Shaping a nanobody against a bacterial YqcG toxin domain

The target is a bacterial toxin YqcG C-terminal domain-containing protein: MLDHPESISGTNARGQLASRSSWRDQTVQGAWDQAVDAPQGGKFCPSCGTTVNVAPKSGIARDWDMSHNPSWTNRTFEPDIVRSAVIDDYNEGVMLECPQCNRSAGNNDSRFGGQ

The starting binder is a nanobody: QVQLVESGGGLVQAGGSLRLSCAASGRISGINTAGWYRQAPGKQRELVAAIFGNGKTEYGDFVKGRFTISRGNAKNTVYLQMNSLSVEDTAVYYCAALGFDVSPRPGRPPPPYLYWGQGTQVTVSS

This is the structural model for those sequences.
């Protein structure tokens, strides 16, 4: 449940949000389902082809990251954006990625292509 | 609506070659990860080849060096060169790709979506 569905978010002077929201179950499942199946089971990381194996399940740690495109820190918002809209945005533009590719890219959005 | 379109299938004699193409159409600005899958009647769909954002490739074990996946210069086309074909390669071949639709939001890269082609029949005769 959202803390305050109509609360105003705290953007900095550049329009960025420091805090992160929670993933919806459907977003996590969607990122897994959209990933390319590996032949031994699991999914390929779209960036490097490393296989990740842990399907989404409540209470089970994943061996892959949810990756934002663009990265969360590069997203900007109006100062008066409400909390519900922030959560919607947090759950958009998301893909599965192995931790190494996600963490080594930082906020370098050029790795996704199509820009 | 955006689609992937396969071409290059058909009838070929055993030992022969075919080159399959998969082209993005419509509003796709590029293709990153792509793959070819195949399905013969009564069998499960299986990975033939994949190419990833960093250019690395993977192949199904049955390929045994006979097939090569590659990306076209324009980044909206993926190819599968199939050599030394045998009757066991007879199947419908599907392309799948993470494509990037033209962004509806200024200053943002488009989100990726998984697209599938309609399939193209490959039939290998002895």
């Amino acid at each position: 449940m959202l803390d305050h569905p109509e609360s105003i978010s705290g953007t900095n002077a550049r329009g960025q949000l420091a805090s992160r929201s929670s993933w919806r179950d459907q977003t996590v499942q969607g990122a897994w389902d959209q990933a390319v199946d590996a032949p031994q089971g699991g999914k390929f990381c779209p960036s490097c082809g490393t296989t990740v194996n842990v399907a989404p399940k409540s209470g089970i740690a994943r061996d892959w990251d949810m990756s934002h495109n663009p990265s969360w820190t590069n997203r900007t918002f109006e100062p008066d954006i409400v909390r519900s809209a922030v959560i919607d945005d947090y759950n958009e533009g998301v893909m599965l990625e192995c931790p190494q590719c996600n963490r080594s890219a930082g906020n370098n959005d050029s790795r996704f292509g199509g820009q | 609506q955006v689609q992937l379109v396969e071409s290059g299938g058909g009838l070929v004699q055993a030992g022969g070659s075919l080159r399959l193409s998969c082209a993005a159409s419509g509003r796709i600005s590029g293709i990153n990860t792509a793959g070819w899958y195949r399905q013969a009647p009564g069998k499960q769909r299986e990975l033939v080849a994949a190419i990833f954002g960093n250019g690395k490739t993977e192949y199904g074990d049955f390929v045994k060096g006979r097939f090569t996946i590659s990306r076209g210069n324009a980044k909206n086309t993926v190819y599968l060169q199939m050599n030394s074909l045998s009757v066991e390669d007879t199947a419908v071949y599907y392309c799948a790709a993470l494509g990037f639709d033209v962004s509806p939001r200024p200053g943002r890269p488009p989100p990726p979506y998984l697209y599938w082609g309609q399939g193209t029949q490959v039939t290998v005769s002895s």

The nanobody's CDR2 loop lies along the target's Phe44 to Gly49 stretch, with CDR1 nearby. Its long CDR3 reaches target Asn69, Asp89, Glu92, Met95 and Phe112. Numbering is sequential along each chain, not by an antibody scheme, and residues are the binder's unless assigned to the target. Every structure here, and every gain, loss or tie, is computed rather than measured. Each mutant is built on and compared with the incumbent, the best design so far.

Gly53 shares a backbone hydrogen bond with target Pro46, and Pro110 only grazes target Asn69. What does Gly53Ala + Pro110Ser do?

Prediction: The modelled interface improves, and this becomes the incumbent. Ala53 keeps the bond and rests against target Ser47, Ser110 hydrogen-bonds to target Asn69, and Gly107 gains a backbone bond to target Thr76. Serine offers a backbone NH that proline lacks, which may help, but neither change can be credited alone.

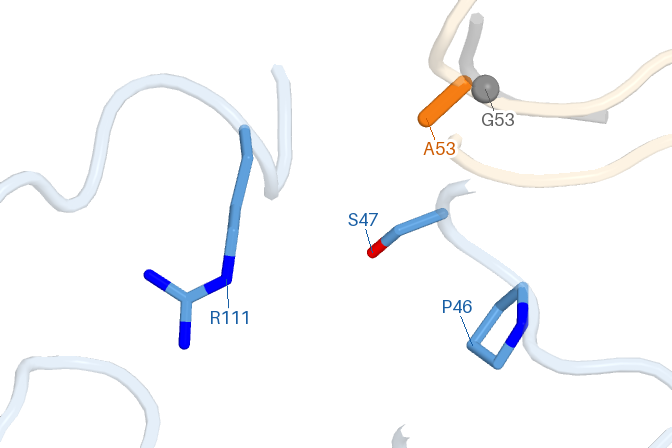
Gly53Ala, with the old residue gray, the new one orange, and target Pro46, Ser47 and Arg111 blue. These views use one predicted model apiece and draw its polar contacts as dashes; the text counts only contacts that most of the models share.

Glu58 in CDR2 leans on target Phe44. Does reversing its charge with Glu58Arg matter?

Prediction: Predicted affinity is about the same, and the incumbent stays. Arg58 trades the ring contact for a hydrogen bond to the backbone of target Gly49, while Gly107 loses its bond. Gains and losses plausibly cancel.

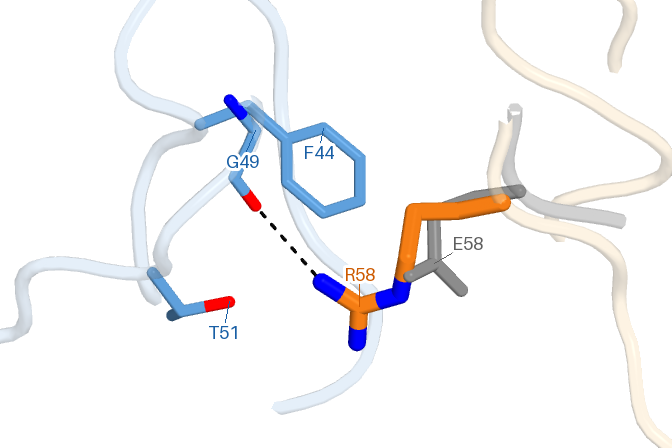
Glu58Arg beside target Phe44, Gly49 and Thr51.

Phe52 covers target Phe44, Pro46, Cys48 and Gly49, while Phe100 in CDR3 meets target Asn69, Met95 and Phe112. How does Phe52Met + Phe100Ile fare?

Prediction: Predicted affinity falls sharply. Met52 loses target Pro46, and Ile100 makes only glancing contact. Both remain hydrophobic, so the flat shape of one or both rings probably matters.

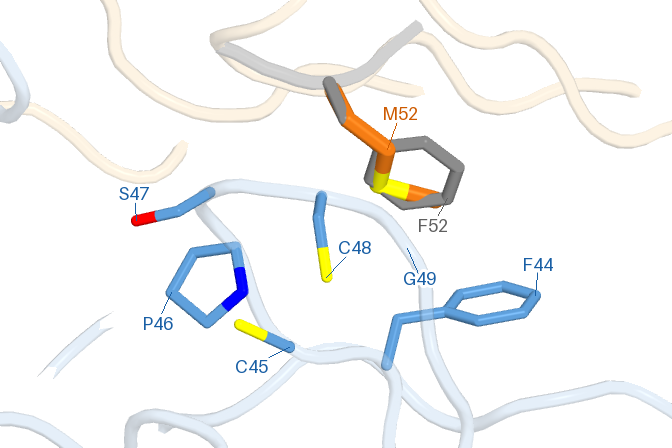
Phe52Met with target Phe44 through Gly49.

In CDR3, Gly107 bonds to target Thr76, and Leu114 both touches and hydrogen-bonds to target Gln34. What follows from Gly107Leu + Leu114Ile?

Prediction: The mutant underperforms in silico. Leu107 finds no lasting partner, and Ile114 merely brushes target Gln34 and Val36. The loop may need glycine's flexibility, or isoleucine's branch near the backbone may fit poorly.

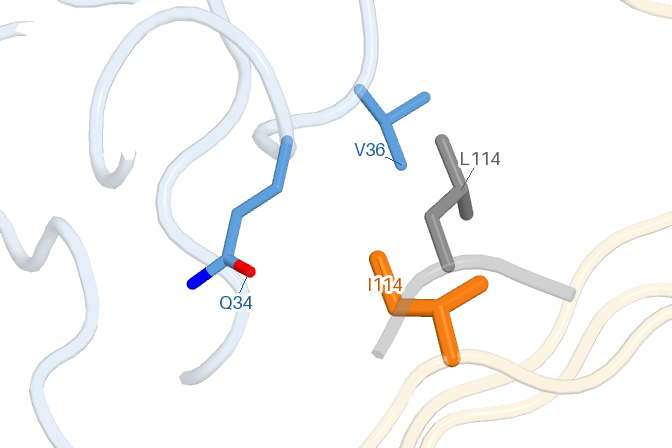
Leu114Ile near target Gln34 and Val36.

Asn54 in CDR2 lies against target Ser47 and Cys48, with a backbone bond to the serine, and Phe100 contacts target Asn69, Met95 and Phe112. What about Asn54Ile + Phe100Met?

Prediction: This is expected to be a much weaker binder. Ile54 preserves the old contacts, whereas Met100 keeps only target Asn69, and CDR3 loses its bonds to target Thr76. That points to the missing ring, although the pair does not isolate it.

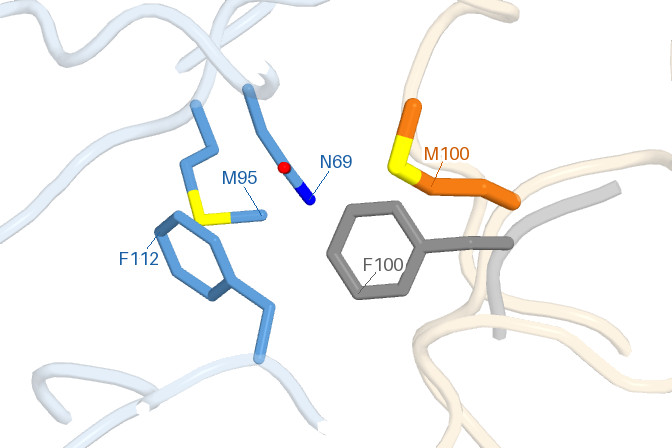
Phe100Met among target Asn69, Met95 and Phe112.

Phe52 and Glu58 both touch target Phe44. What happens when Phe52Gln + Glu58Phe moves the aromatic ring from one position to the other?

Prediction: The modelled interface deteriorates severely. The binder cannot be placed with confidence, so no contacts are available to explain the result.

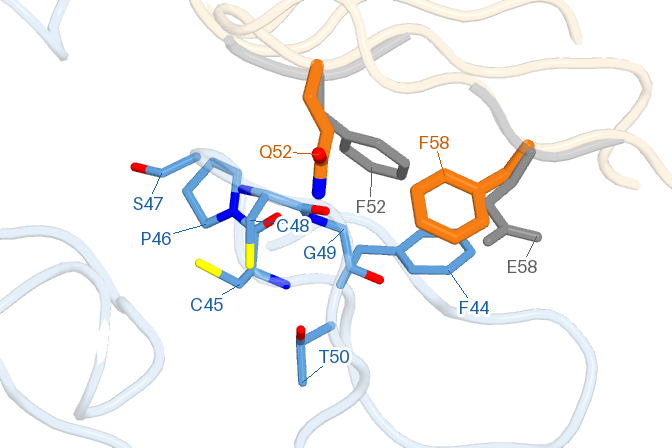
Phe52Gln + Glu58Phe laid onto the earlier design's pose, with target Phe44 through Thr50.

Ala53 bonds to target Pro46 and touches target Ser47, and Ser110 bonds to target Asn69. Where does Ala53Gly + Ser110Glu lead?

Prediction: Predicted affinity is lower. Gly53 keeps its backbone bond but loses target Ser47, and Glu110 holds no consistent contact. The contacts gained earlier at both positions vanish, which likely explains the decline.

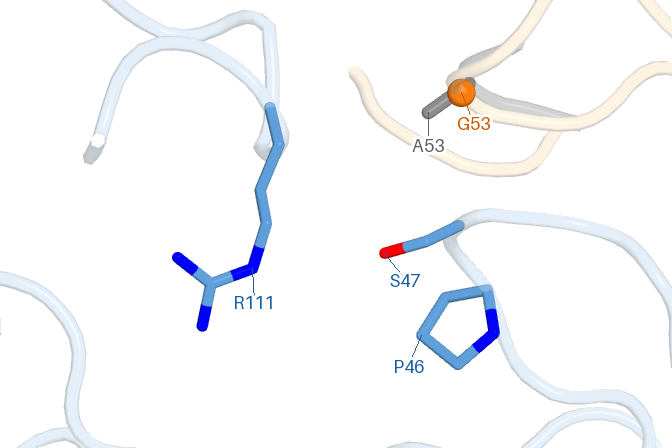
Ala53Gly beside target Pro46, Ser47 and Arg111.

Gly107 pairs with the backbone of target Thr76, and Pro109 nestles against target Arg75, Asp89 and Glu92. What should we expect of Gly107Arg + Pro109Val?

Prediction: Predicted affinity falls. Arg107 forms a salt bridge to target Asp89, but Arg108 loses its own, and the new charge sits near the positive target Arg75. Val109 shifts to target Pro70. The new bridge seems only to replace an old one while disturbing the loop.

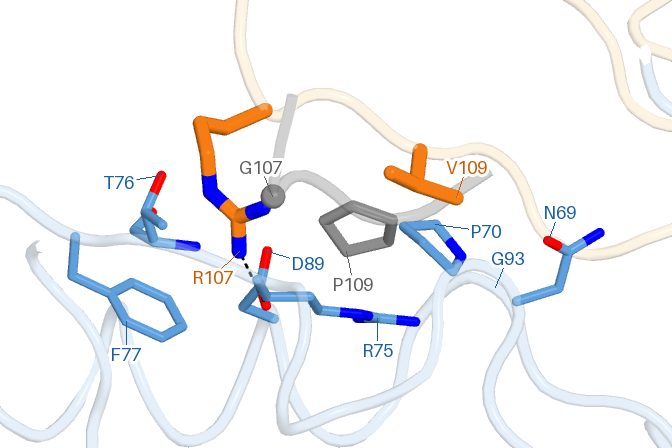
Gly107Arg + Pro109Val near target Pro70, Arg75, Thr76 and Asp89, with the old binder laid onto the new pose.

Arg108 forms a salt bridge with target Asp89, bonds to the backbone of target Thr76 and touches target Phe77. How does Arg108Pro compare?

Prediction: It underperforms badly in silico. Pro108 contacts target Glu92 instead, and Gly107 loses its bond too. With neither charge nor hydrogen-bond donors, proline presumably cannot anchor the loop as arginine does.

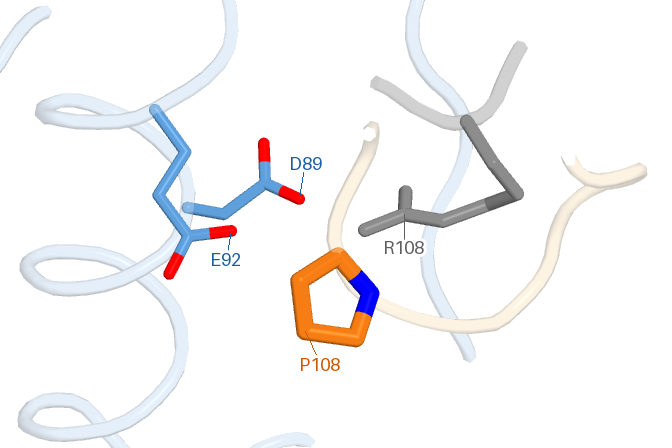
Arg108Pro near target Asp89 and Glu92, with the old binder laid onto the new pose.

Pro112 in CDR3 sits on target Gly93, Val94 and Met95. What does the larger side chain of Pro112Phe do?

Prediction: Predicted affinity rises, giving a new incumbent. The binder's Phe112 meets the same target residues, so the partners alone do not explain the gain. A broad ring may cover this largely nonpolar patch more fully.

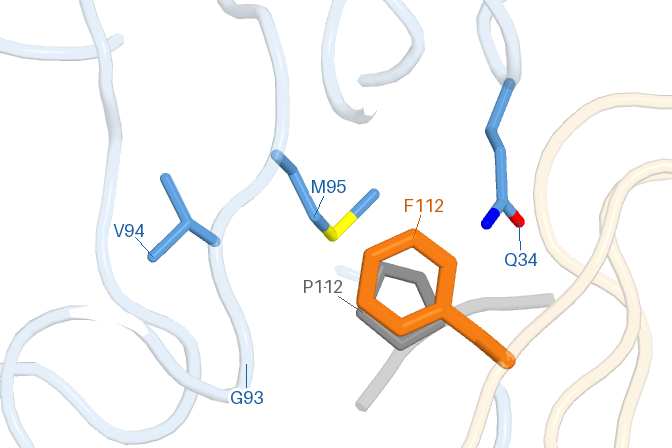
Pro112Phe with target Gln34, Gly93, Val94 and Met95.

Arg108 still holds target Thr76 and Asp89. With Phe112 in the binder, what does Arg108Pro do now?

Prediction: Predicted affinity is again far lower. Pro108 only skims target Asp89 and Glu92, and framework contacts with target Asp37 and Phe44 disappear. The arginine appears important in either background.

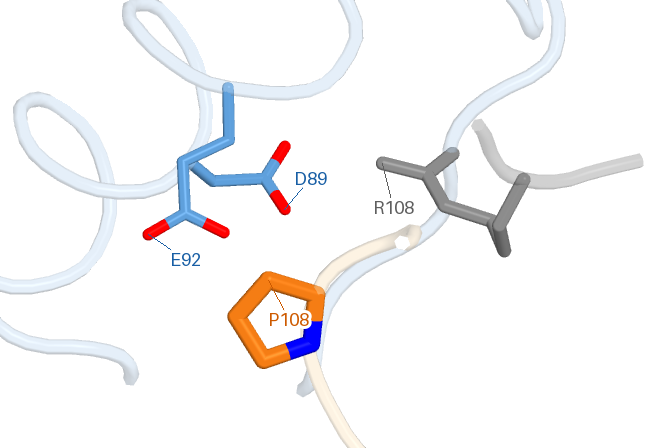
Arg108Pro beside target Asp89 and Glu92, with the old binder superimposed on the new pose.

Leu114 rests on target Gln34 and bonds to it through its own backbone. What does adding a charge with Leu114Lys do?

Prediction: Predicted affinity is essentially unchanged, so Leu114 stays. Lys114 keeps those contacts, adds bonds to target Asp33 and Ala35, and forms a salt bridge with target Asp37. Repulsion from nearby target Lys43, or the cost of shedding water, may offset these additions.

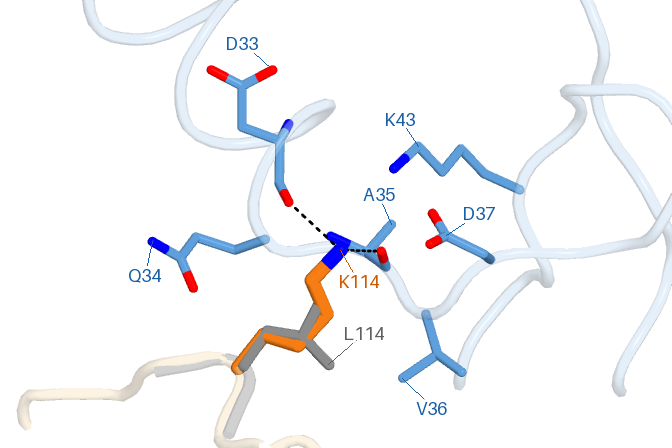
Leu114Lys with target Asp33 through Asp37 and Lys43.

Phe52 now contacts target Phe44, Cys48 and Gly49. What is the effect of Phe52Leu?

Prediction: The modelled interface deteriorates greatly. Leu52 loses target Cys48, while Thr33 and Asn54 lose their hydrogen bonds to target Pro46 and Ser47. This single change suggests that the ring also seats the neighbouring loops against the target.

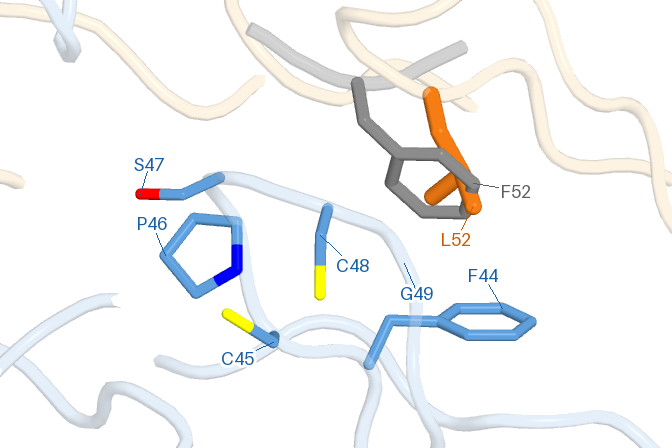
Phe52Leu alongside target Phe44 through Gly49.

Lys56 in CDR2 scarcely reaches target Cys48. What comes of Lys56Arg?

Prediction: The mutant roughly ties in silico and is not kept. Arg56 hydrogen-bonds to the backbone of target Cys48, but such a bond may be worth little more than one to water.

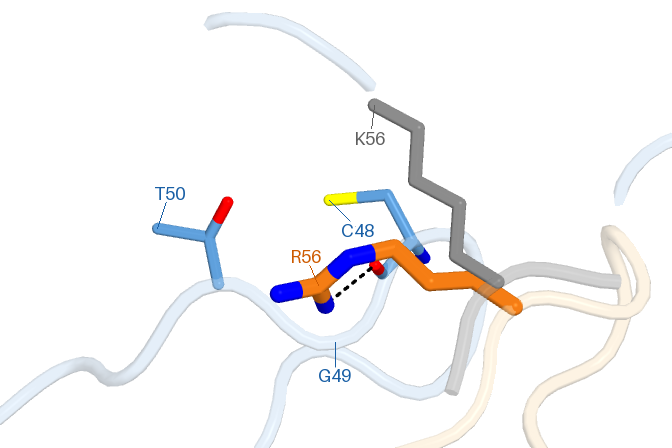
Lys56Arg near target Cys48, Gly49 and Thr50.

Glu58 touches target Phe44, and Arg108 engages target Thr76 and Asp89. How does the combination Glu58Arg + Arg108Pro behave?

Prediction: It is expected to be a weaker binder. Arg58 keeps target Phe44 and bonds to target Gly49, while Pro108 lies against target Asp89 and Glu92 without a salt bridge. The drop is smaller than with Arg108Pro alone, so Arg58 may partly compensate.

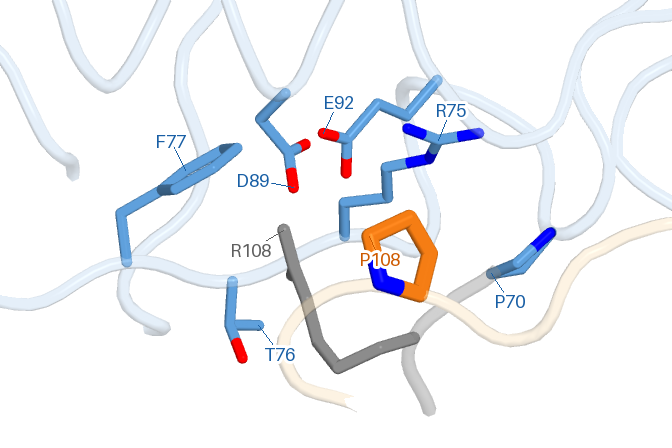
Arg108Pro among target Arg75, Thr76, Phe77, Asp89 and Glu92.

Asn32 in CDR1 bonds to the backbone of target Phe112, and Asn54 contacts target Ser47 and Cys48. What if Asn32Val + Asn54Leu makes both hydrophobic?

Prediction: The mutant outperforms the incumbent in silico and replaces it. Val32 exchanges the hydrogen bond for contact with target Pro46 and Met95. Leu54 keeps its backbone bond to target Ser47, and Phe52 and Leu98 regain target Pro46. Better burial of that proline is a plausible reason, though the two changes cannot be separated.

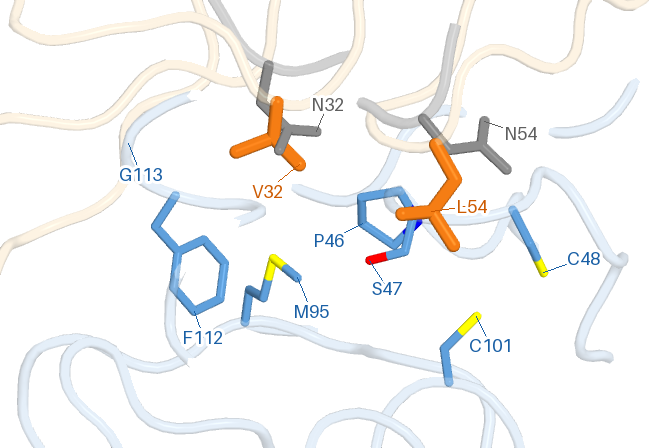
Asn32Val + Asn54Leu with target Pro46, Ser47, Cys48, Met95 and Phe112.

Phe52 again spans target Phe44, Pro46, Cys48 and Gly49, and Gly107 bonds to target Thr76. What does Phe52Val + Gly107Asn bring?

Prediction: Predicted affinity falls steeply. Val52 touches target Pro46 through Gly49 but misses target Phe44, and Asn107 loses the backbone bond. Either loss could contribute, in keeping with earlier mutants at both positions.

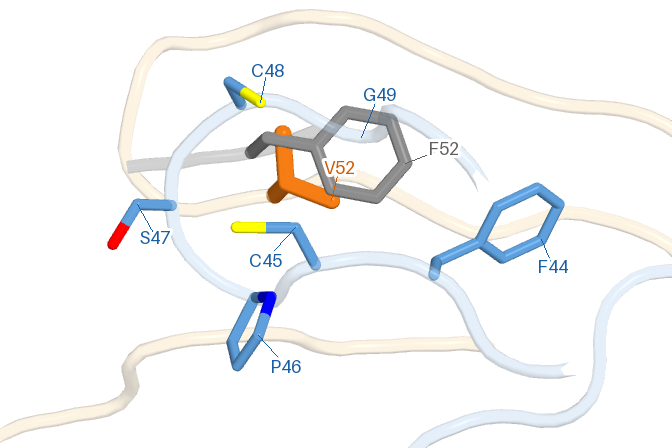
Phe52Val beside target Phe44 through Gly49.

The best design carries Asn32Val + Gly53Ala + Asn54Leu + Pro110Ser + Pro112Phe. Its interface is confidently modelled, and its predicted affinity is far higher than at the start.

Its sequence is: QVQLVESGGGLVQAGGSLRLSCAASGRISGIVTAGWYRQAPGKQRELVAAIFALGKTEYGDFVKGRFTISRGNAKNTVYLQMNSLSVEDTAVYYCAALGFDVSPRPGRPSPFYLYWGQGTQVTVSS

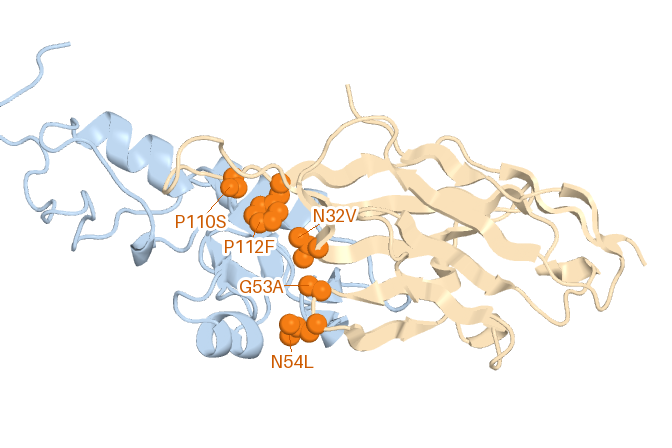
The final complex, with the target pale blue, the binder pale orange and the side chains that differ from the start as orange spheres.

What, then, does this target want? Along its Phe44 to Gly49 stretch, the predictions favor an aromatic Phe52 surrounded by nonpolar Val32, Ala53 and Leu54, with backbone bonds to target Pro46 and Ser47. Those three neighbours each arrive in a paired change, so their individual worth is uncertain.

In CDR3, the predictions favor a positive Arg108 for target Asp89 and a large aromatic at binder position 112 over target Gly93 to Met95. Evidence from paired changes also supports a ring at 100, glycine at 107 and a small, hydrogen-bonding serine at 110.

They disfavor proline at 108, bulk at 107, and giving up the rings at 52 and 100, even for other hydrophobic side chains. Extra polar contacts from positive residues at 56, 58 or 114 bring no clear predicted gain on their own.